# Side-chain swaps in a nanobody against a nuclear transport factor 2 family protein

The target was a nuclear transport factor 2 family protein from the TACK group.

Target sequence: MNADQKTLTEVTQTLKGMFEAYKRKDLSGVLSYWATDSDIVIIGSGEDEKAVGIGKVVEGLLRDWAQADITAIGVKNFTVSAAGVVAWFAADFTYNYKVQGKEGALPGRLTGVVEKRNGKWLWVQMHFSTPSTVQDKGQSWPKP

Starting nanobody, numbered sequentially along the chain: EVQLVESGGGLVQAGGSLRLSCVASGISASLDIAAWYRQPPGNERDWVATIVDETTMYADSVKGRFTVSRDNAKNTLYLQMNSLEPEDTATYYCWDALNKIWGQGTLVTVSS

The two are predicted to dock like this:
Amino acid sequence: MNADQKTLTEVTQTLKGMFEAYKRKDLSGVLSYWATDSDIVIIGSGEDEKAVGIGKVVEGLLRDWAQADITAIGVKNFTVSAAGVVAWFAADFTYNYKVQGKEGALPGRLTGVVEKRNGKWLWVQMHFSTPSTVQDKGQSWPKP
Amino acid sequence: EVQLVESGGGLVQAGGSLRLSCVASGISASLDIAAWYRQPPGNERDWVATIVDETTMYADSVKGRFTVSRDNAKNTLYLQMNSLEPEDTATYYCWDALNKIWGQGTLVTVSS
């Protein structure tokens, strides 16, 4: 179900807050938005980017920050759905970054799941992907 | 219920060494995912080092000079600080990621 206005506002705020901490390379700030359950998951766009549990999430964050500065986050077409204390969202999502002073952009799509605990929406799952480089617009399958 | 207590801070001359300790106490106290931060006088708290299981990571400003380690039998996190510089002067804090708690800090002053 589409989220009501209050939930939409609250989930939008947790997304902004978490990614502002991420841009600052603020480990404790980022983790303040995450649940610490053993089954939390982050899936990134790279081949080796699946993190299950806080330990692997920390390793992933520290690797990200060692390799780049994140200069901006772009969000478009943001949608939020909710049921009880669980909400899920999807967006067109772009990381803007610098590596050794050279700017880059990684456009893609972000989905995630948050759970409300003690009045705060905590992240329990996040997935970022990029469109396939072997599927043209309009193609559901890559050519063999 | 989980508490973190740092110790080992003090006054040291530039080029010197100190070893900080952070003891975790309480039921289910653990430092499996833990970090050191520091807050220079009049500044924001900065990340220094993190340990996750056997993996260690360091801020560029301390790499090669500082070593984080852990003794699970004693529930203690350590920070060995070598080749100290005046810019290392700060209150040093231990942080536990799983319980999301901070210690109260230990002051390190490096004089030139």
């Amino acid at each position: 179900m589409n989220a009501d206005q209050k939930t939409l506002t609250e989930v939008t705020q947790t997304l902004k807050g978490m990614f502002e901490a991420y841009k600052r390379k603020d480990l404790s700030g980022v983790l303040s938005y995450w649940a610490t359950d053993s089954d939390i998951v982050i899936i990134g766009s790279g081949e080796d980017e699946k993190a299950v549990g806080i330990g692997k999430v920390v390793e992933g964050l520290l690797r990200d920050w060692a390799q780049a500065d994140i200069t901006a986050i772009g969000v478009k077409n943001f949608t939020v759905s909710a049921a009880g204390v669980v909400a899920w969202f999807a967006a067109d999502f772009t990381y803007n970054y610098k590596v050794q002073g050279k700017e880059g952009a990684l456009p893609g799509r972000l989905t995630g799941v948050v759970e409300k605990r003690n009045g705060k929406w905590l992240w329990v799952q996040m997935h970022f992907s990029t469109p396939s480089t072997v599927q043209d617009k309009g193609q559901s399958w890559p050519k063999p | 219920e989980v508490q973190l207590v740092e110790s080992g801070g003090g006054l040291v001359q530039a080029g010197g060494s100190l070893r900080l300790s952070c003891v975790a106490s309480g039921i289910s106290a653990s430092l499996d995912i833990a970090a050191w931060y520091r807050q220079p006088p009049g500044n924001e708290r900065d990340w220094v080092a993190t340990i996750v299981d056997e993996t260690t990571m360091y801020a560029d400003s301390v790499k090669g000079r500082f070593t984080v380690s852990r003794d699970n039998a004693k529930n203690t996190l350590y920070l060995q600080m070598n080749s100290l510089e005046p810019e290392d002067t700060a209150t040093y804090y231990c942080w536990d990621a799983l319980n999301k708690i901070w210690g109260q800090g230990t002051l390190v002053t490096v004089s030139s």

All structures and binding effects described here were computed, and none were measured.

## CDR3 and the surface around target I54

Round 1 made the swap A97T in the binder's CDR3, where alanine had only grazed target L31 and T36. Predicted binding went down, and the starting design remained the incumbent. The variant could not be placed reliably on the target, so poor tolerance of a larger, branched side chain was only one possible explanation.

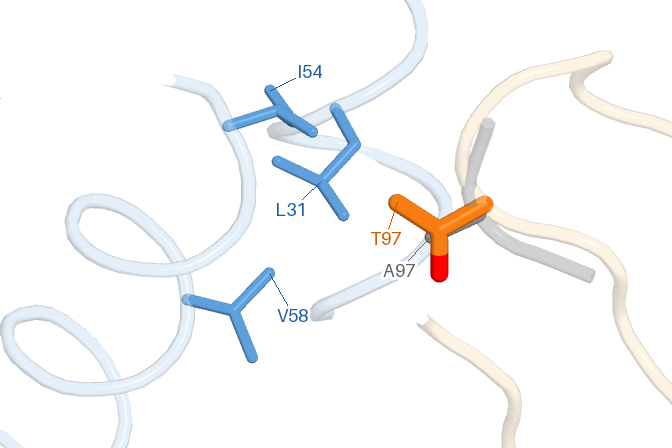
A97T beside target L31, I54 and V58, with the old side chain in gray, the new one in orange and target residues in blue. In every panel, a dashed line is a polar contact in that particular model; only those that persist from model to model count as bonds in the text.

Round 2 combined L98I and K100L. Binder L98 had rested against target I54, and K100 had hydrogen-bonded to the backbone of target L31 and W34. With both swaps introduced, the modelled complex was weaker, and its geometry was uncertain. A leucine side chain cannot donate hydrogen bonds, which may have mattered, but the two effects were not separated.

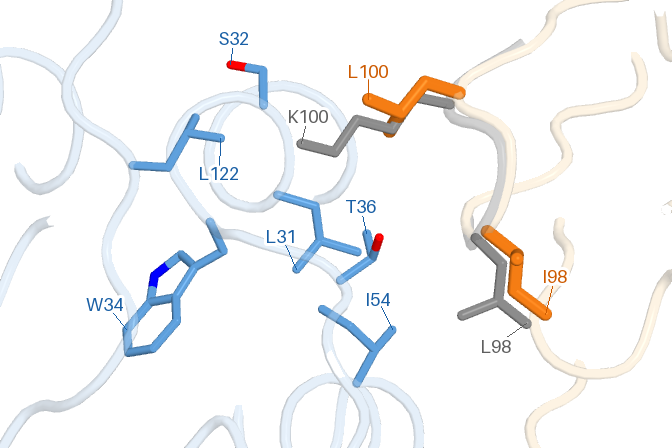
K100L and L98I, overlaid on the incumbent's pose, with target L31, S32, W34, T36, I54 and L122.

Round 3 introduced I33N in CDR1, where isoleucine had packed against target I54 and G55. Predicted affinity fell, and no dependable pose emerged. Asparagine is polar and lacks isoleucine's branch at the beta carbon, so it may have fitted this nonpolar stretch of helix less well.

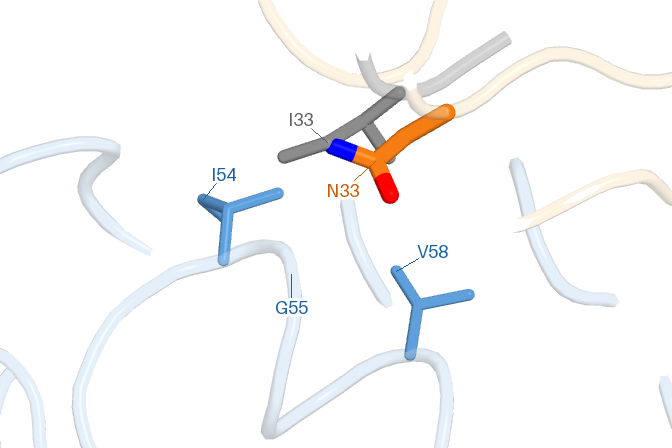
I33N with target I54, G55 and V58.

Round 4 paired V52I with L98I. Binder V52, in CDR2, had lain against target G55, V58 and E59, and L98 against target I54. The pair worsened computed binding, again leaving the starting design in place. The new contacts could not be established. Both swaps kept hydrophobic character, which suggested that shape also mattered.

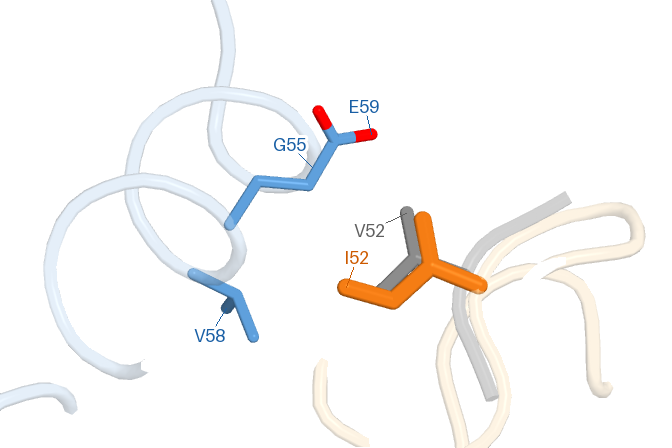
V52I with target G55, V58 and E59.

## CDR2 and the facing target helix

Round 5 made the CDR2 swap T50P, replacing a threonine that had touched target L62. Predicted binding went up, and the variant became the incumbent. P50 kept the L62 contact and also reached target L27, while binder framework residue W47 gained a hydrogen bond to the backbone of target K25. The nonpolar ring probably suited the two leucines better than a hydroxyl-bearing side chain had, and it may have helped position W47.

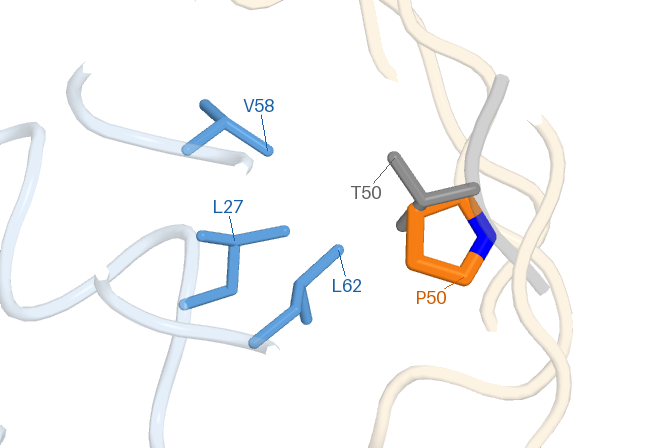
T50P with target L27, V58 and L62.

Round 6 introduced T56P at a CDR2 position that had made no persistent contact with the target. The modelled complex was much tighter, and P56 was carried forward alongside P50. Proline made no persistent contact either, so contacts did not explain the gain. Because its ring restricts backbone rotation, it may have held the loop in a shape suited to binding.

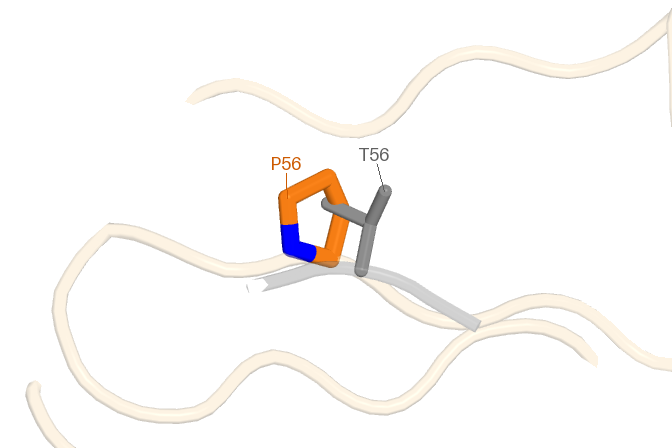
T56P, with no target residue near enough to be drawn.

Round 7 tested V52I alone, at the binder valine that sat against target G55, V58 and E59. Predicted affinity dropped sharply, and the swap was discarded. Isoleucine touched the same residues, but binder I33 lost target I54, P50 lost target L27, and W47 lost its hydrogen bond to target K25. Glycine lets a partner approach a helix closely, and an extra methyl group near G55 may have shifted the whole nanobody.

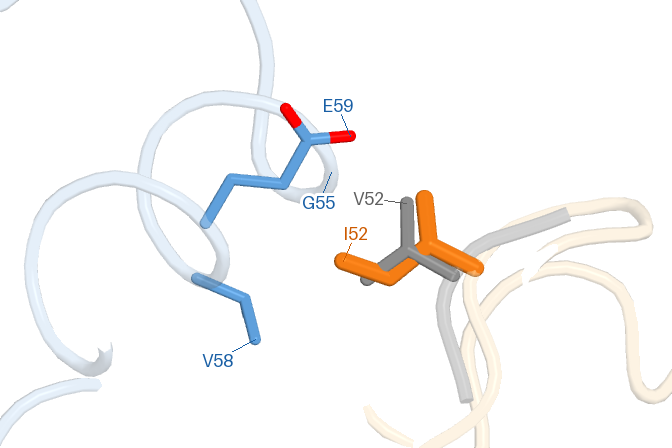
V52I beside target G55, V58 and E59.

## The CDR loops along target I54 to L62

Round 8 made the swap L98G, removing the CDR3 side chain that had leaned on target I54. This greatly worsened computed binding. Glycine only brushed target T36 and I54. Lost nonpolar bulk, a more flexible loop or both could have been responsible.

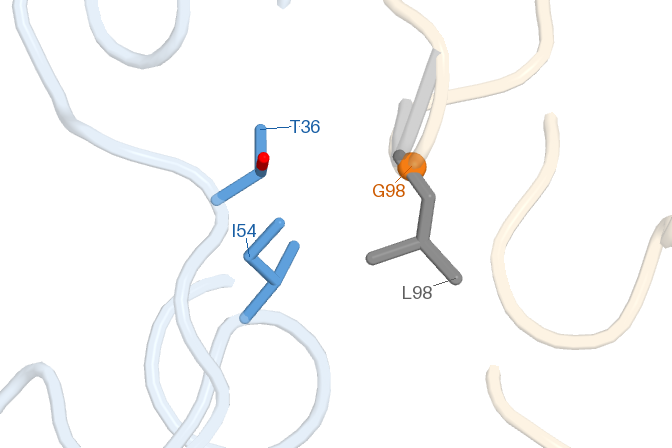
L98G with target T36 and I54.

Round 9 combined V52F and L98F, at the binder positions that had covered target G55, V58 and E59 and target I54, respectively. Predicted binding went down steeply, and the variant had no trustworthy placement. The aromatic rings may have crowded the helix, although neither could be blamed individually.

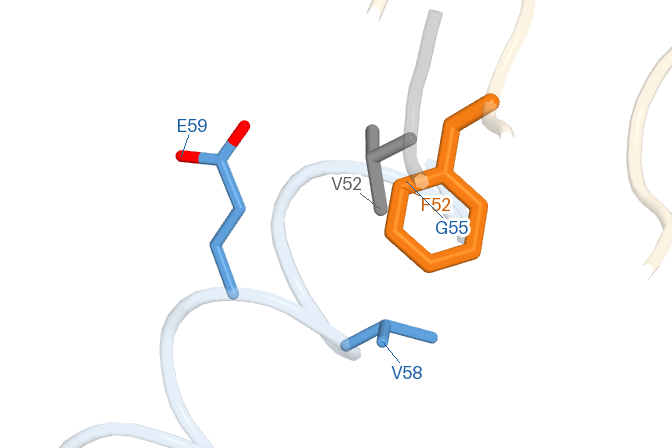
V52F with target G55, V58 and E59.

Round 10 paired V52R with K100F. In the incumbent, V52 met target G55, V58 and E59, and K100 hydrogen-bonded to the backbone of target W34. With these swaps, the modelled complex was much weaker. Its pose was unresolved, so there was no evidence that arginine paired with target E59. A long, charged residue in a close-fitting site and the loss of lysine's amino group were both plausible costs.

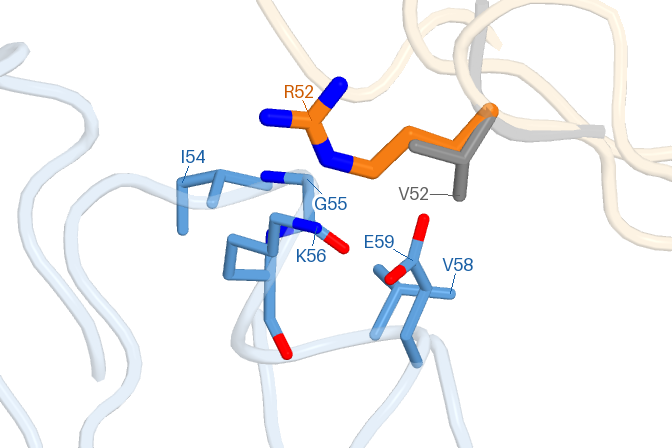
V52R, overlaid on the incumbent's pose, with target I54, G55, K56, V58 and E59.

Round 11 introduced P50L and M57S in CDR2. Proline had contacted target L27 and L62, and methionine had also contacted L62. Predicted affinity fell far below the incumbent's, and no reliable contacts could be read. Leucine would have relaxed the backbone constraint, while serine offered little nonpolar surface to L62, and either might have contributed.

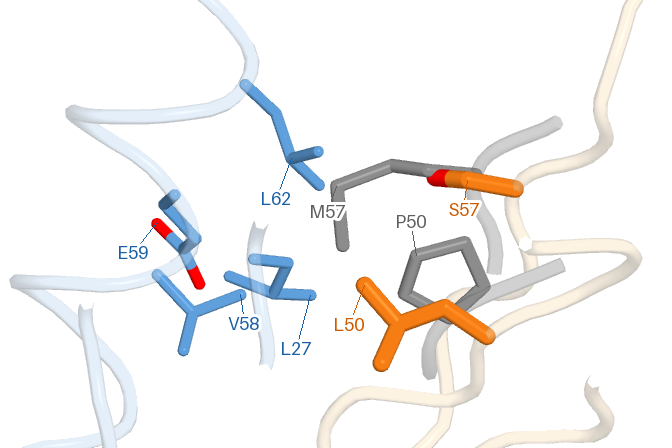
P50L and M57S with target L27, V58, E59 and L62.

Round 12 made the swaps I33L and L98M. Both original binder residues had touched target I54, and I33 had also touched G55. The pair markedly worsened expected binding. Both replacements kept the same partners, so the contacts left the loss unexplained. Altered branching or methionine's greater flexibility may have loosened the fit.

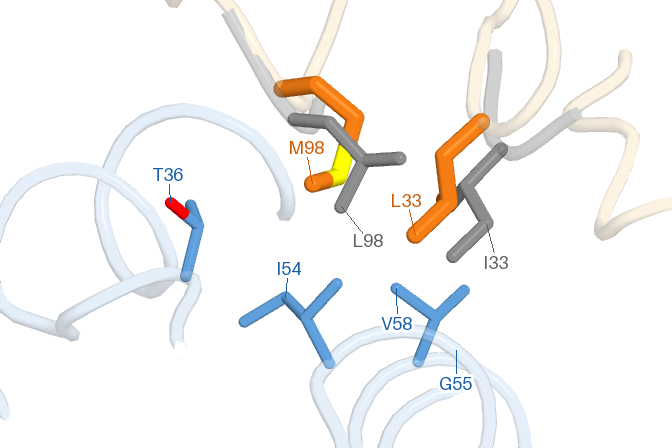
I33L and L98M with target T36, I54, G55 and V58.

Round 13 combined P50A and L98A, replacing the binder residues that had met target L27 and L62 and target I54, respectively. Predicted binding went down by a wide margin, with no well-defined pose. Smaller side chains probably covered these hydrophobic residues less fully, but each swap's share was unknown.

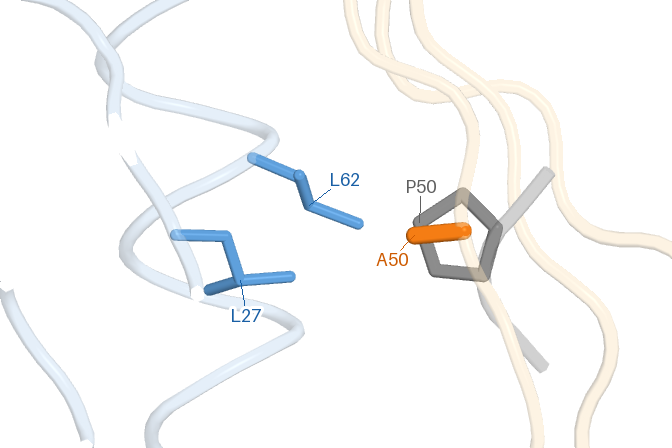
P50A with target L27 and L62.

Round 14 paired V52A with L98F. Binder V52 had packed against target G55, V58 and E59, and L98 against target I54. When both were swapped, the computed complex was far weaker. A52 kept V58 and E59 but lost G55, and F98 lay against target T36 instead of I54. Both changes appeared to reduce coverage of the same end of the helix.

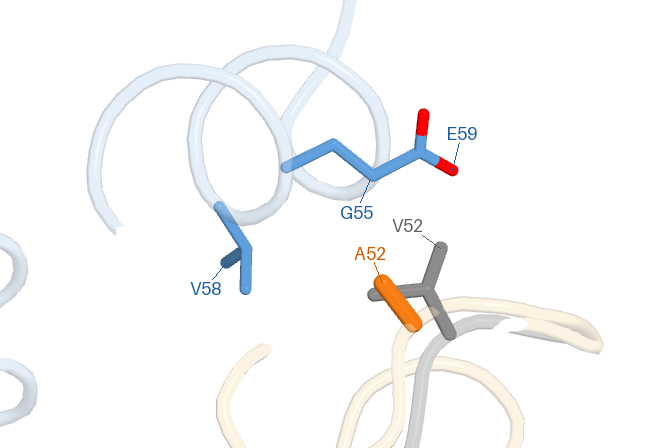
V52A with target G55, V58 and E59.

## The binder face opposite target V58 and L62

Round 15 introduced P50E, at the binder proline that touched target L27 and L62. Predicted affinity dropped heavily, and the variant could not be positioned with confidence. Burying a carboxylate between leucines is generally costly, and that penalty, together with loss of the rigid ring, was a likely cause.

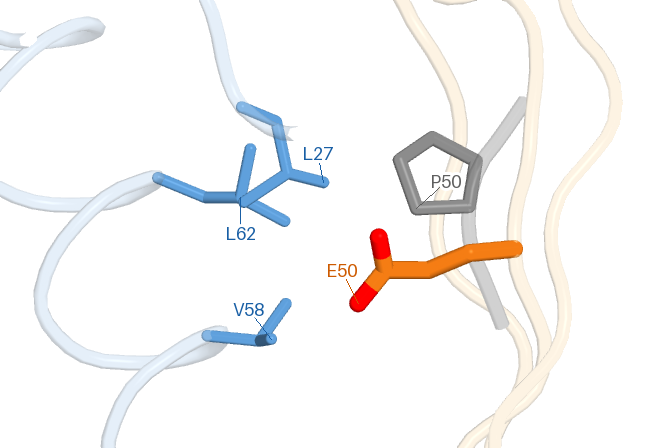
P50E with target L27, V58 and L62.

Round 16 combined V52I and M57L. The binder's valine had contacted target G55, V58 and E59, and its methionine target L62. Together the swaps greatly worsened modelled binding, although both new residues retained those partners. V52I alone had been enough for a large loss in round 7, so this result said little about M57L.

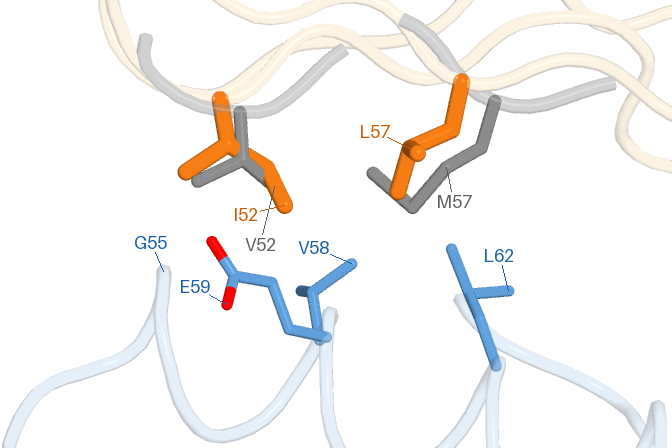
V52I and M57L with target G55, V58, E59 and L62.

Round 17 made the single swap V52L, again at the valine facing target G55, V58 and E59. Predicted binding went down sharply, and the round 6 design remained the incumbent. Leucine kept V58 and E59 but lost G55. Binder W47 and P50 both lost target L27, and W47 also lost its hydrogen bond to target K25. As with isoleucine, added bulk here seemed to disturb the neighbouring contacts.

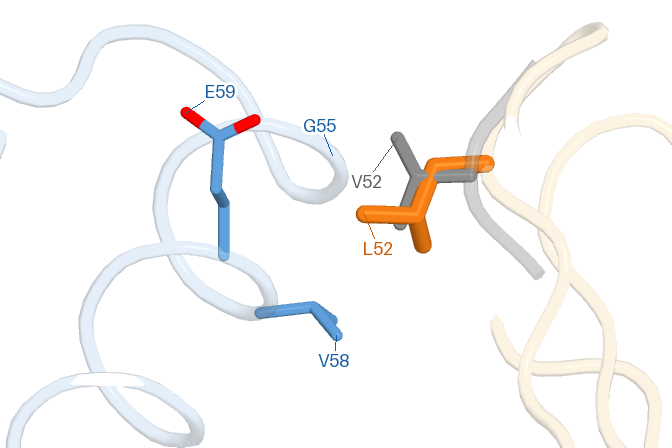
V52L with target G55, V58 and E59.

Round 18 paired I33T with M57W. Binder I33 had lain against target I54 and G55, and M57 against target L62. With both introduced, the modelled complex was tighter, and the variant became the incumbent. T33 touched target G55 and V58, W57 spanned target E59, L62 and R63, and binder L98 no longer packed against I54. The broad indole ring may have covered more of the helix, while threonine preserved isoleucine's beta branching. Neither swap was tested alone, so the gain belonged to the pair.

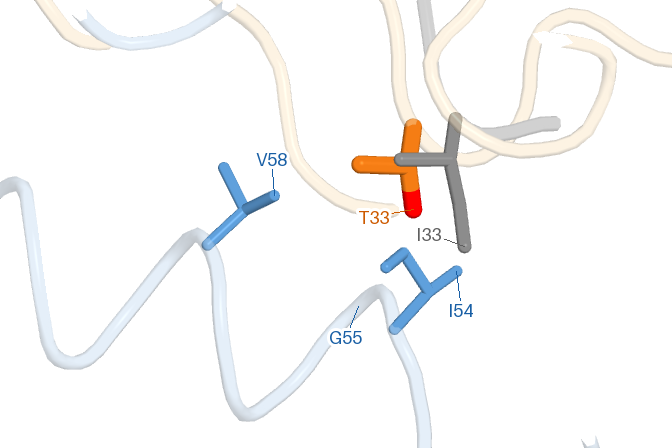
I33T with target I54, G55 and V58.

## The interface as a whole

The best design came from round 18 and carried I33T, T50P, T56P and M57W. Its predicted binding was far stronger than that of the starting design, and its interface was modelled with confidence.

Final sequence: EVQLVESGGGLVQAGGSLRLSCVASGISASLDTAAWYRQPPGNERDWVAPIVDETPWYADSVKGRFTVSRDNAKNTLYLQMNSLEPEDTATYYCWDALNKIWGQGTLVTVSS

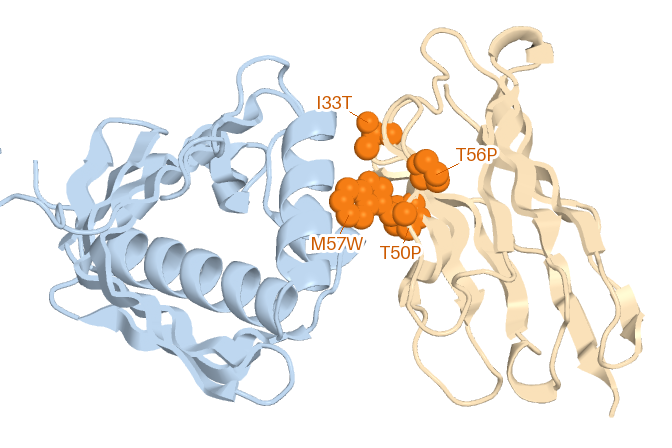
The whole final complex, with the target in pale blue, the binder in pale orange and the side chains changed by I33T, T50P, T56P and M57W as orange spheres.

The predictions favored a binder that fitted closely over a largely nonpolar target surface formed by L27, L31 and the helix from I54 to W65. Several unchanged binder residues supported this fit. W47 packed against target L27, L62 and W65, W95 against L27, S28 and L31, and W102 against S28. Hydrogen bonds ran from binder Y37 to target S28, from W47 to the K25 backbone, and from K100 to the L31 and W34 backbone. Of these binder residues only K100 was varied, and its nonpolar replacements appeared only in pairs that fared worse.

In CDR2, the predictions favored a compact, nonpolar proline at 50 against target L27 and L62, valine at 52 against G55, V58 and E59, and proline at 56 despite its lack of steady contact. They also favored a broad tryptophan at 57 together with a small, beta-branched threonine at CDR1 position 33. Leucine remained the preferred residue at 98, although its contact with target I54 did not persist in the best design.

The clearest choices to avoid, each predicted to weaken binding on its own, were isoleucine or leucine at 52, glutamate at 50 and glycine at 98, with smaller losses for asparagine at 33 and threonine at 97. Matching hydrophobic character was not enough in these models, which appeared to reward precise side-chain size and a constrained CDR2 backbone.